The starting design is an 89-residue minibinder that has no well-defined position on its target, a MmcQ/YjbR family DNA-binding protein from Hyphomicrobiales. Every structure and binding effect described here is computed rather than measured.

Target sequence: MTPEDVRRIALELPAATEKSHFGKPDFRVRDRVFATLPEDGNAVVKLTRDQQEMMCAAEPAVFRPVDGGWGKQGWTLVMLAVADEKTLRSVLVTVWRNTAPATLRKAFDLAGGGNRIDVGQRN

Starting binder sequence: MKIELLDEERRIYRATVPFEVGDEDYLVVIDARPDEDDEDKAYVEVRLIDPDGNVAYDAADVVDAPVDEEMVEEVAEFWIDYFDFLIRN

Computed backbone of the complex, before any changes:
């Protein structure tokens, strides 16, 4: 996958917006950042600490914590060169859900979760 | 850094952190209060003020911790580390 794939998928999510500071794009819902694009051709996403631990253990070639204080807050590097589209979509939905206001998240879940893989699920 | 309790009843805090990168003086301003969806969480707003007084960066976040002075200090340290990286790279 590429940074452009991240932009495409992130901006499909409800109320998602893009801002750029110091030449670095980030993606937001209600001005809360859920993903960024550093200049290295990868992505950084805001997972919960539990999600970070689980995903980094399951797929260490794709996910690893960002160094320093970022990593301690759940920010996780996504190795785009080795990530497939299914994995990228899943993590972007996950971090959008973590970040979106409860009302918006609930509306998204009632509409089928934004992915056909979730079509059979009701919450 | 300077941490102020702006409103004791609403538990609104502000951290103001002078921050230097190279020869340039920035200011980091963080406002924190209980999240309106979950009072055990903190709604945080951050601004980076450049040497000309313009807002060079702003964002919001929800932190999974109740608002207090220690939480605000930790959040401020995180944003300083982030801005140091963002500006130098």
């Amino acid at each position: 996958m590429t940074p452009e794939d991240v932009r495409r998928i992130a901006l499909e999510l409800p109320a998602a917006t893009e801002k750029s500071h110091f030449g670095k794009p980030d993606f937001r819902v209600r001005d809360r950042v859920f993903a960024t694009l550093p200049e290295d051709g990868n992505a950084v996403v805001k997972l919960t600490r539990d999600q970070q631990e689980m995903m980094c253990a399951a797929e260490p070639a794709v996910f690893r914590p960002v160094d320093g204080g970022w990593g301690k807050q759940g920010w996780t590097l996504v190795m785009l060169a080795v990530a497939d589209e299914k994995t990228l979509r899943s993590v972007l939905v996950t971090v959008w859900r973590n970040t979106a206001p409860a009302t918006l998240r609930k509306a998204f879940d009632l509409a089928g979760g934004g992915n056909r893989i979730d079509v059979g699920q009701r919450n | 850094m300077k941490i102020e309790l702006l409103d004791e009843e609403r538990r609104i805090y502000r951290a103001t952190v002078p921050f230097e990168v190279g020869d340039e003086d920035y200011l980091v301003v963080i406002d924190a209060r209980p999240d309106e969806d979950d009072e055990d969480k903190a709604y945080v707003e951050v601004r980076l003020i450049d040497p000309d007084g313009n807002v060079a960066y702003d964002a919001a976040d929800v932190v999974d911790a109740p608002v207090d002075e220690e939480m605000v200090e930790e959040v401020a340290e995180f944003w300083i580390d982030y801005f140091d990286f963002l500006i130098r790279n």

The first variant, D35E, leaves predicted binding essentially unchanged. It lengthens an acidic side chain in a binder loop by one carbon, and the binder's placement stays uncertain. The starting sequence remains the working design, which changes only when a variant improves on it.

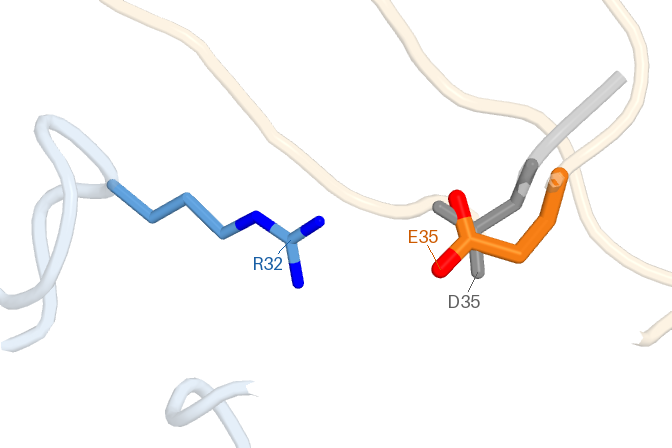
D35E near target Arg32, with the old side chain in gray, the new one in orange and the target in blue. Throughout, dashed lines are the polar contacts of just the one model drawn; the text counts only contacts that most of the models share.

D35S, at the same loop position, is predicted to be harmless but brings no gain. The serine makes no consistent contact with the target, suggesting that the charge here matters little.

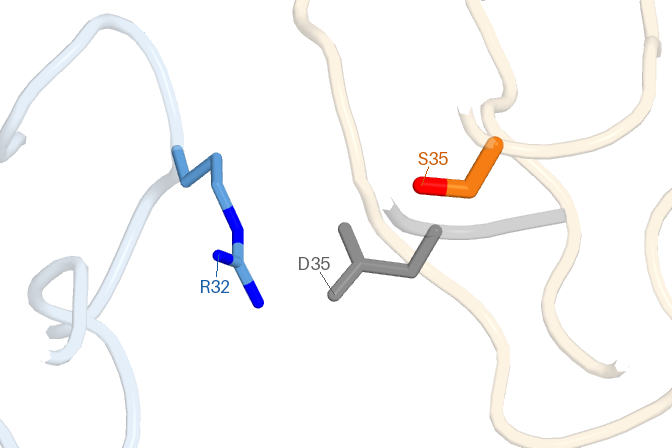
D35S, shown with target Arg32.

With I87W, in the binder's helix, the modelled interface deteriorates. A branched aliphatic side chain gives way to a bulky indole, but neither version docks reliably, so no contact explains the loss.

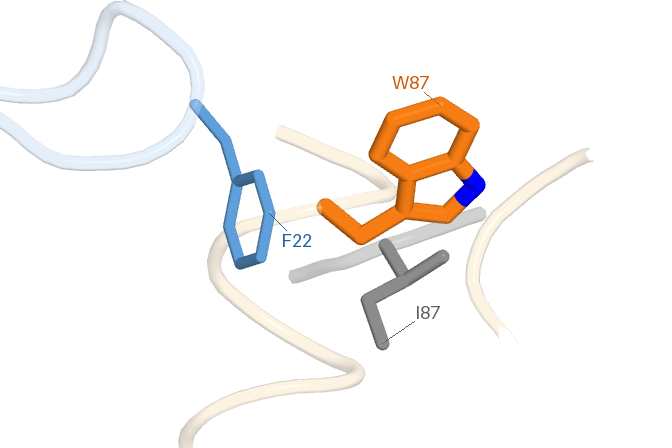
I87W, shown with target Phe22.

A59W is predicted to destabilize the complex. It replaces a methyl group on the binder's fifth strand with the largest side chain available. Crowding is a possible cause, although the placement is too uncertain to tell.

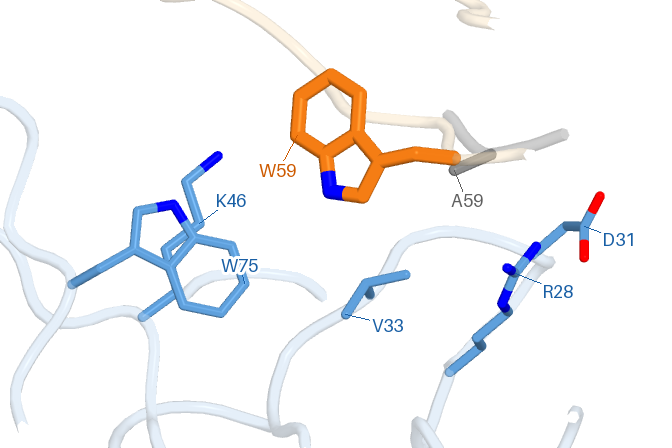
A59W among target Arg28, Asp31, Val33, Lys46 and Trp75.

One residue along, A60K is predicted to strengthen binding, and it enters the working design. The binder now adopts a defined position, with Lys60 lying against Asp31 in a target loop and forming both a salt bridge and a backbone-to-backbone hydrogen bond with it. Alanine could offer the same backbone, so the long, positive side chain is probably what helps settle the strand there.

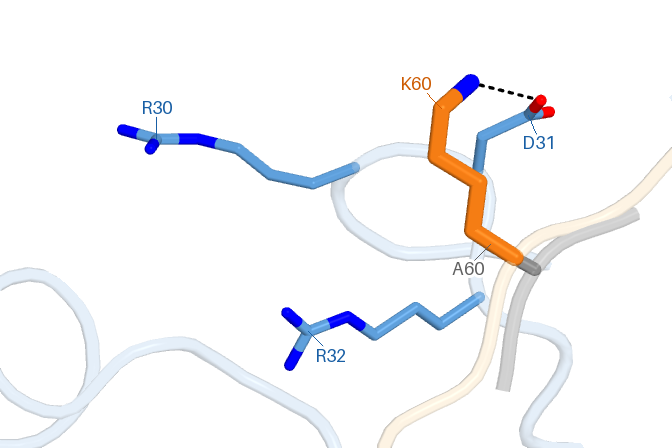
A60K beside target Arg30, Asp31 and Arg32.

D61N is predicted to be harmful. In the working design, binder Asp61 on the fifth strand forms a salt bridge with target Lys46. Asparagine is similar in shape but neutral, and the docking becomes uncertain again, which points to a role for the charge.

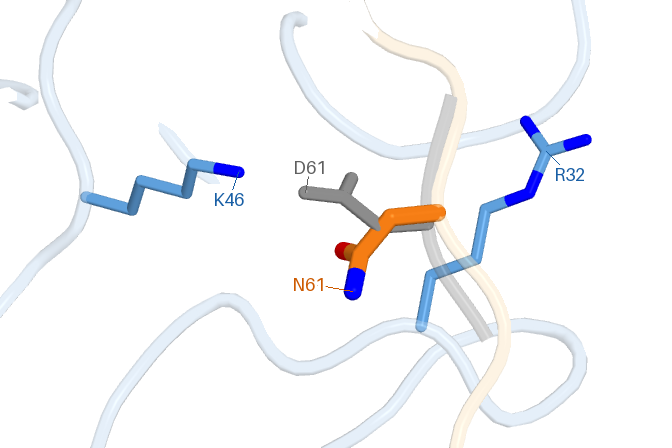
D61N with target Arg32 and Lys46.

A59R weakens predicted binding. Binder Ala59 only grazes target Arg28, Asp31 and Val33, and with arginine the complex has no clear arrangement. Since tryptophan also fared poorly, those light contacts may reflect limited room rather than a cavity to fill.

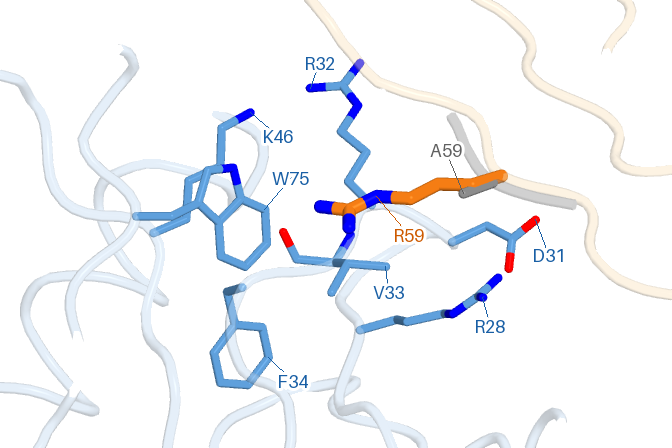
A59R laid onto the earlier design's pose, with target residues including Arg28, Asp31 and Val33.

D58S+K60S is predicted to destabilize the complex severely. Binder Asp58 forms salt bridges with target Lys19 and Arg28 and a backbone hydrogen bond to Arg28, though it also lies near the like-charged Asp31. The two serines remove its charge and that of Lys60, and the defined docking disappears. Lost ion pairs are a likely cause, but the two substitutions cannot be separated.

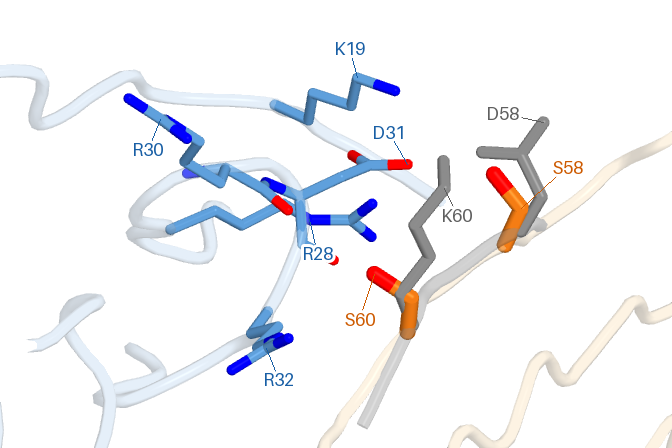
D58S+K60S laid onto the earlier design's pose, with target Lys19, Arg28, Arg30, Asp31 and Arg32.

The modelled interface deteriorates with D61E+F78Y. Beforehand, binder Asp61 pairs with target Lys46, while Phe78 on the binder's helix rests against target Trp70, Gln73 and Trp75. Both changes are conservative, a longer acid and an added hydroxyl, yet the binder no longer settles. Either could be responsible.

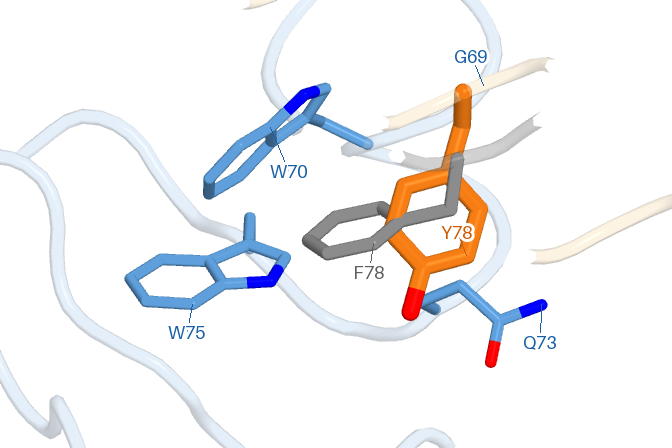
F78Y with target Gly69, Trp70, Gln73 and Trp75.

A56N+A59L is predicted to weaken binding. Ala56, also on the binder's fifth strand, sits against target Phe22, and the variant has no dependable placement. A polar amide may suit that ring less well than a methyl group, or leucine may be another oversized occupant of position 59.

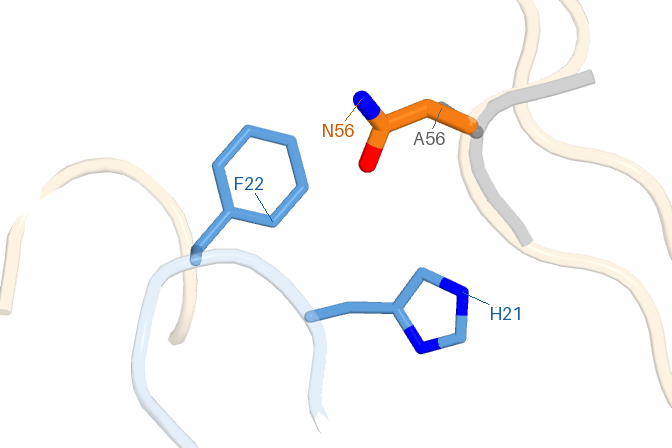
A56N beside target His21 and Phe22.

For Y57E+F78V, the prediction is strongly harmful. The binder gives up two aromatic contacts, Tyr57 on target His21 and Phe78 on the patch around target Trp70, and its position becomes unresolved. Losing packing from both strand and helix could explain this, though the share of each is unknown.

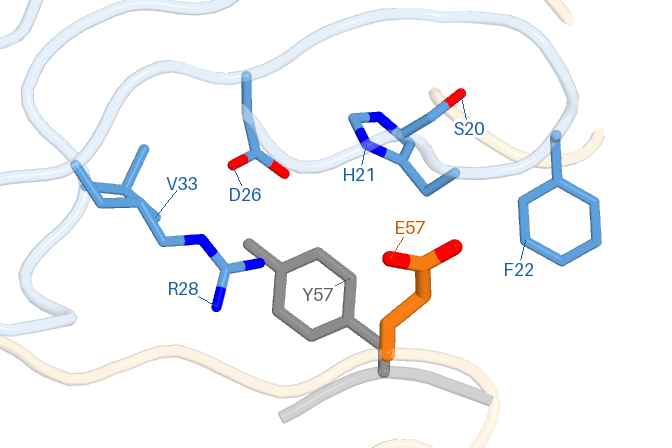
Y57E with target residues including His21, Phe22, Asp26 and Arg28.

K60L+D61E sharply destabilizes the modelled complex, leaving no reliable docking. Leucine cannot replace the binder lysine's salt bridge to target Asp31, and glutamate may misplace the charge that meets target Lys46. D61E has now appeared in two unfavorable pairs, neither of which isolates its effect.

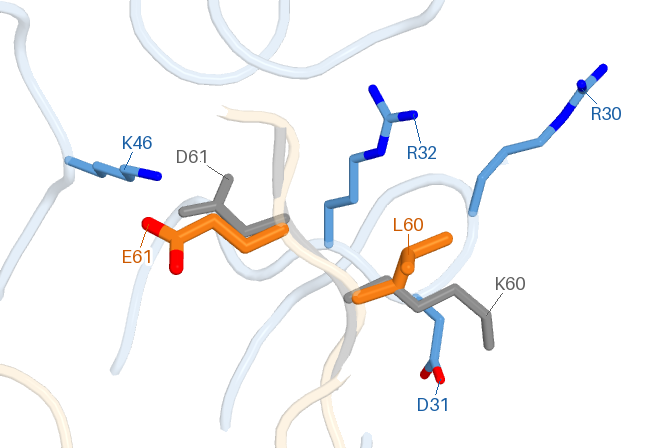
K60L+D61E laid onto the earlier design's pose, with target Arg30, Asp31, Arg32 and Lys46.

With F78N+F85Y the modelled interface improves, and both helix substitutions join Lys60 in the working design. Binder Asn78 keeps only target Gln73 of the phenylalanine's three partners. Binder Tyr85 still touches target Trp70 but lacks Phe85's contact with Pro38. Meanwhile, binder Asp81 gains a hydrogen bond to the backbone of target Gly69. The helix may be seating itself better despite the lost packing, but neither substitution can be credited alone.

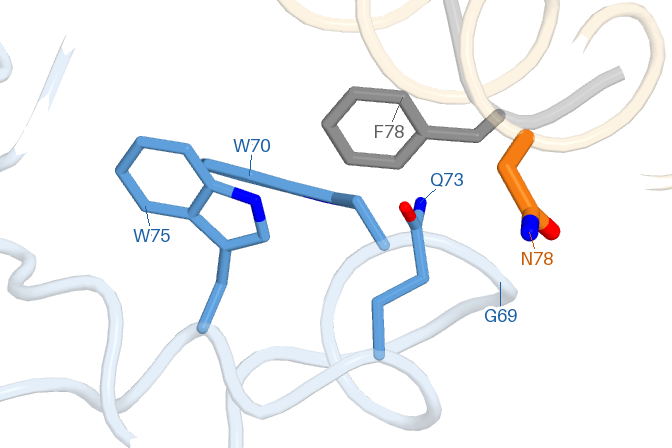
F78N with target Gly69, Trp70, Gln73 and Trp75.

D58F+K60D is predicted to be harmful. The binder stays docked, both positions keep their backbone hydrogen bonds, and Phe58 leans on target Asp31. However, the salt bridges to target Lys19 and Asp31 are gone, and position 60 now brings an acid near an acid. The new packing apparently does not compensate.

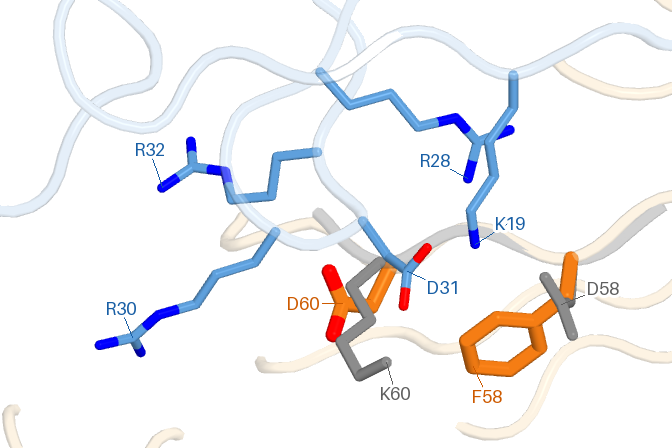
D58F+K60D with target Lys19, Arg28, Arg30, Asp31 and Arg32.

On its own, K60S is predicted to weaken binding. Serine preserves the backbone hydrogen bond to target Asp31 but not the salt bridge. The binder also loses a salt bridge from Asp61 to target Arg32 and the hydrogen bond from Asp81 to target Gly69, so the lysine seems to help position more than its immediate surroundings.

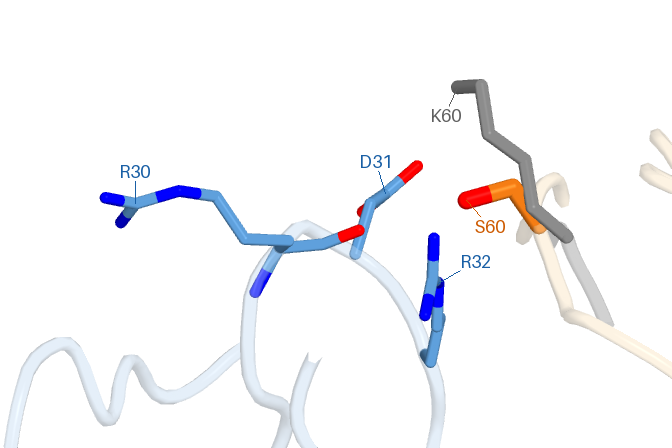
K60S beside target Arg30, Asp31 and Arg32.

K60D+L86S makes the modelled interface deteriorate badly. Leu86 on the binder's helix nestles against target Phe22 and Lys24, with a backbone hydrogen bond to the latter, whereas the variant finds no settled position. The earlier pair containing K60D stayed docked, which hints that losing leucine's nonpolar surface adds to the cost of reversing the charge.

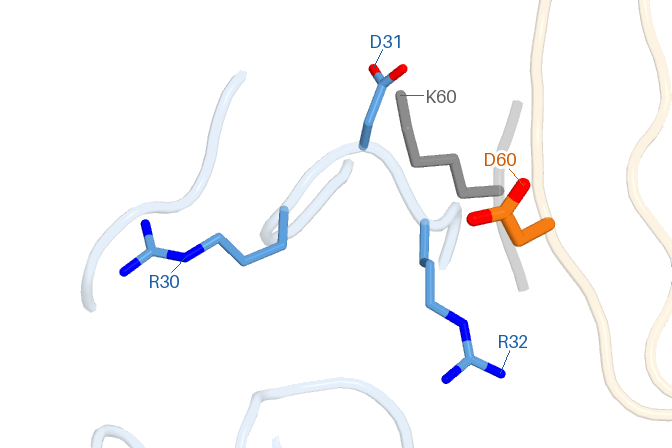
K60D beside target Arg30, Asp31 and Arg32.

Y57R+N78L is predicted to weaken binding greatly. It replaces the binder ring that meets target His21 with a flexible cation, and the amide that meets target Gln73 with a hydrocarbon. The docking becomes uncertain, and this pair alone cannot show which change matters.

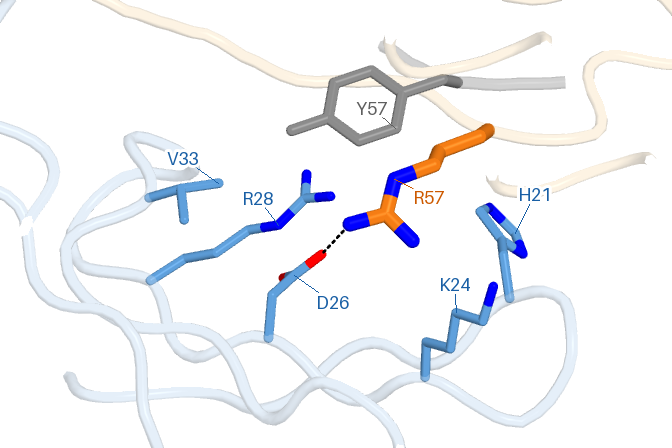
Y57R with target His21, Lys24, Asp26, Arg28 and Val33.

Y57R by itself is predicted to destabilize the complex profoundly, so N78L is not needed to unsettle the binder. Variants carrying either charge at binder position 57 have fared very poorly, suggesting that the tyrosine ring against target His21 is what counts.

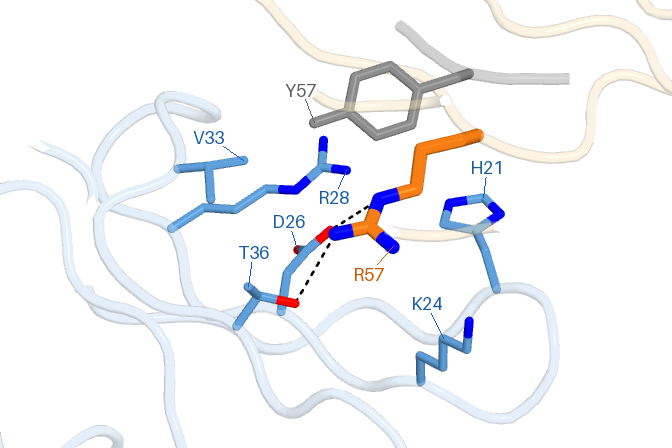
Y57R with target His21, Lys24, Asp26, Arg28, Val33 and Thr36.

Y85V is predicted to stabilize the complex substantially and is carried forward. Binder Tyr85 lay against target Trp70, yet valine has no persistent target contact, and the gains appear elsewhere. Binder Asn78 trades target Gln73 for Trp70, making both packing contact and a backbone hydrogen bond, while binder Val62 gains a backbone hydrogen bond to target Lys46. The salt bridges from Lys60 to target Asp31 and from Asp61 to target Arg32 are lost. Removing the bulky ring plausibly lets helix and strand settle into a better fit.

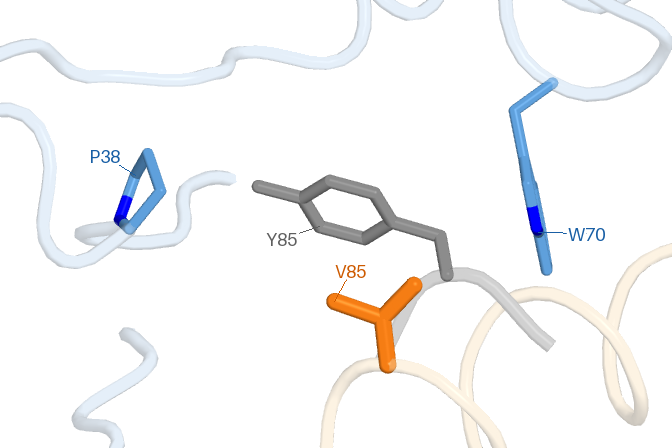
Y85V with target Pro38 and Trp70.

The best design overall is therefore A60K+F78N+F85V relative to the start. It has a confidently modelled interface and far better predicted binding.

Final binder sequence: MKIELLDEERRIYRATVPFEVGDEDYLVVIDARPDEDDEDKAYVEVRLIDPDGNVAYDAKDVVDAPVDEEMVEEVAENWIDYFDVLIRN

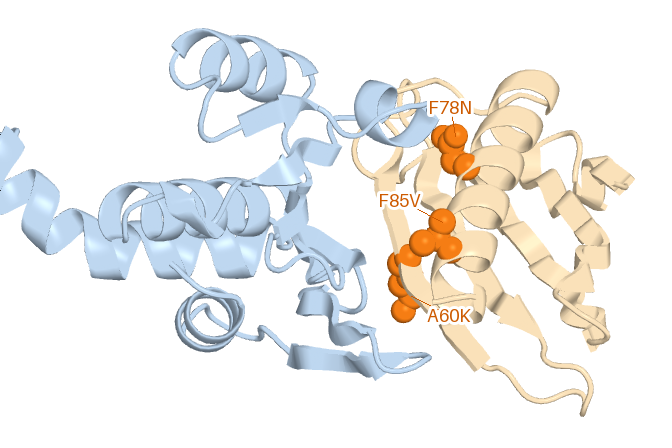
The whole final complex, with the target in pale blue, the binder in pale orange and side chains that differ from the start as orange spheres.

Against this target, the predictions favor a binder strand that combines backbone hydrogen bonds with well-placed charges. Binder Asp58, Lys60 and Val62 make backbone hydrogen bonds to target Arg28, Asp31 and Lys46, respectively, and the aspartates at 58 and 61 pair with target Lys19 and Lys46. Lysine is the preferred residue among those tried at 60, where it still lies against Asp31 even without the salt bridge. The strand also does best with an aromatic ring at 57 for target His21 and a small alanine at 59.

Two aromatic residues of the target organize most of the remaining contacts. Phe22 gathers the binder's nonpolar Leu48, Ala56, Leu86 and Ile87, while Trp70 meets Asn78, Trp79 and Tyr82 on the binder's helix, with compact valine favored over tyrosine at 85. The predictions argue against enlarging binder positions 59 or 87, putting a charge at 57, or stripping the strand of its charges, and more tentatively against making 56 or 86 polar.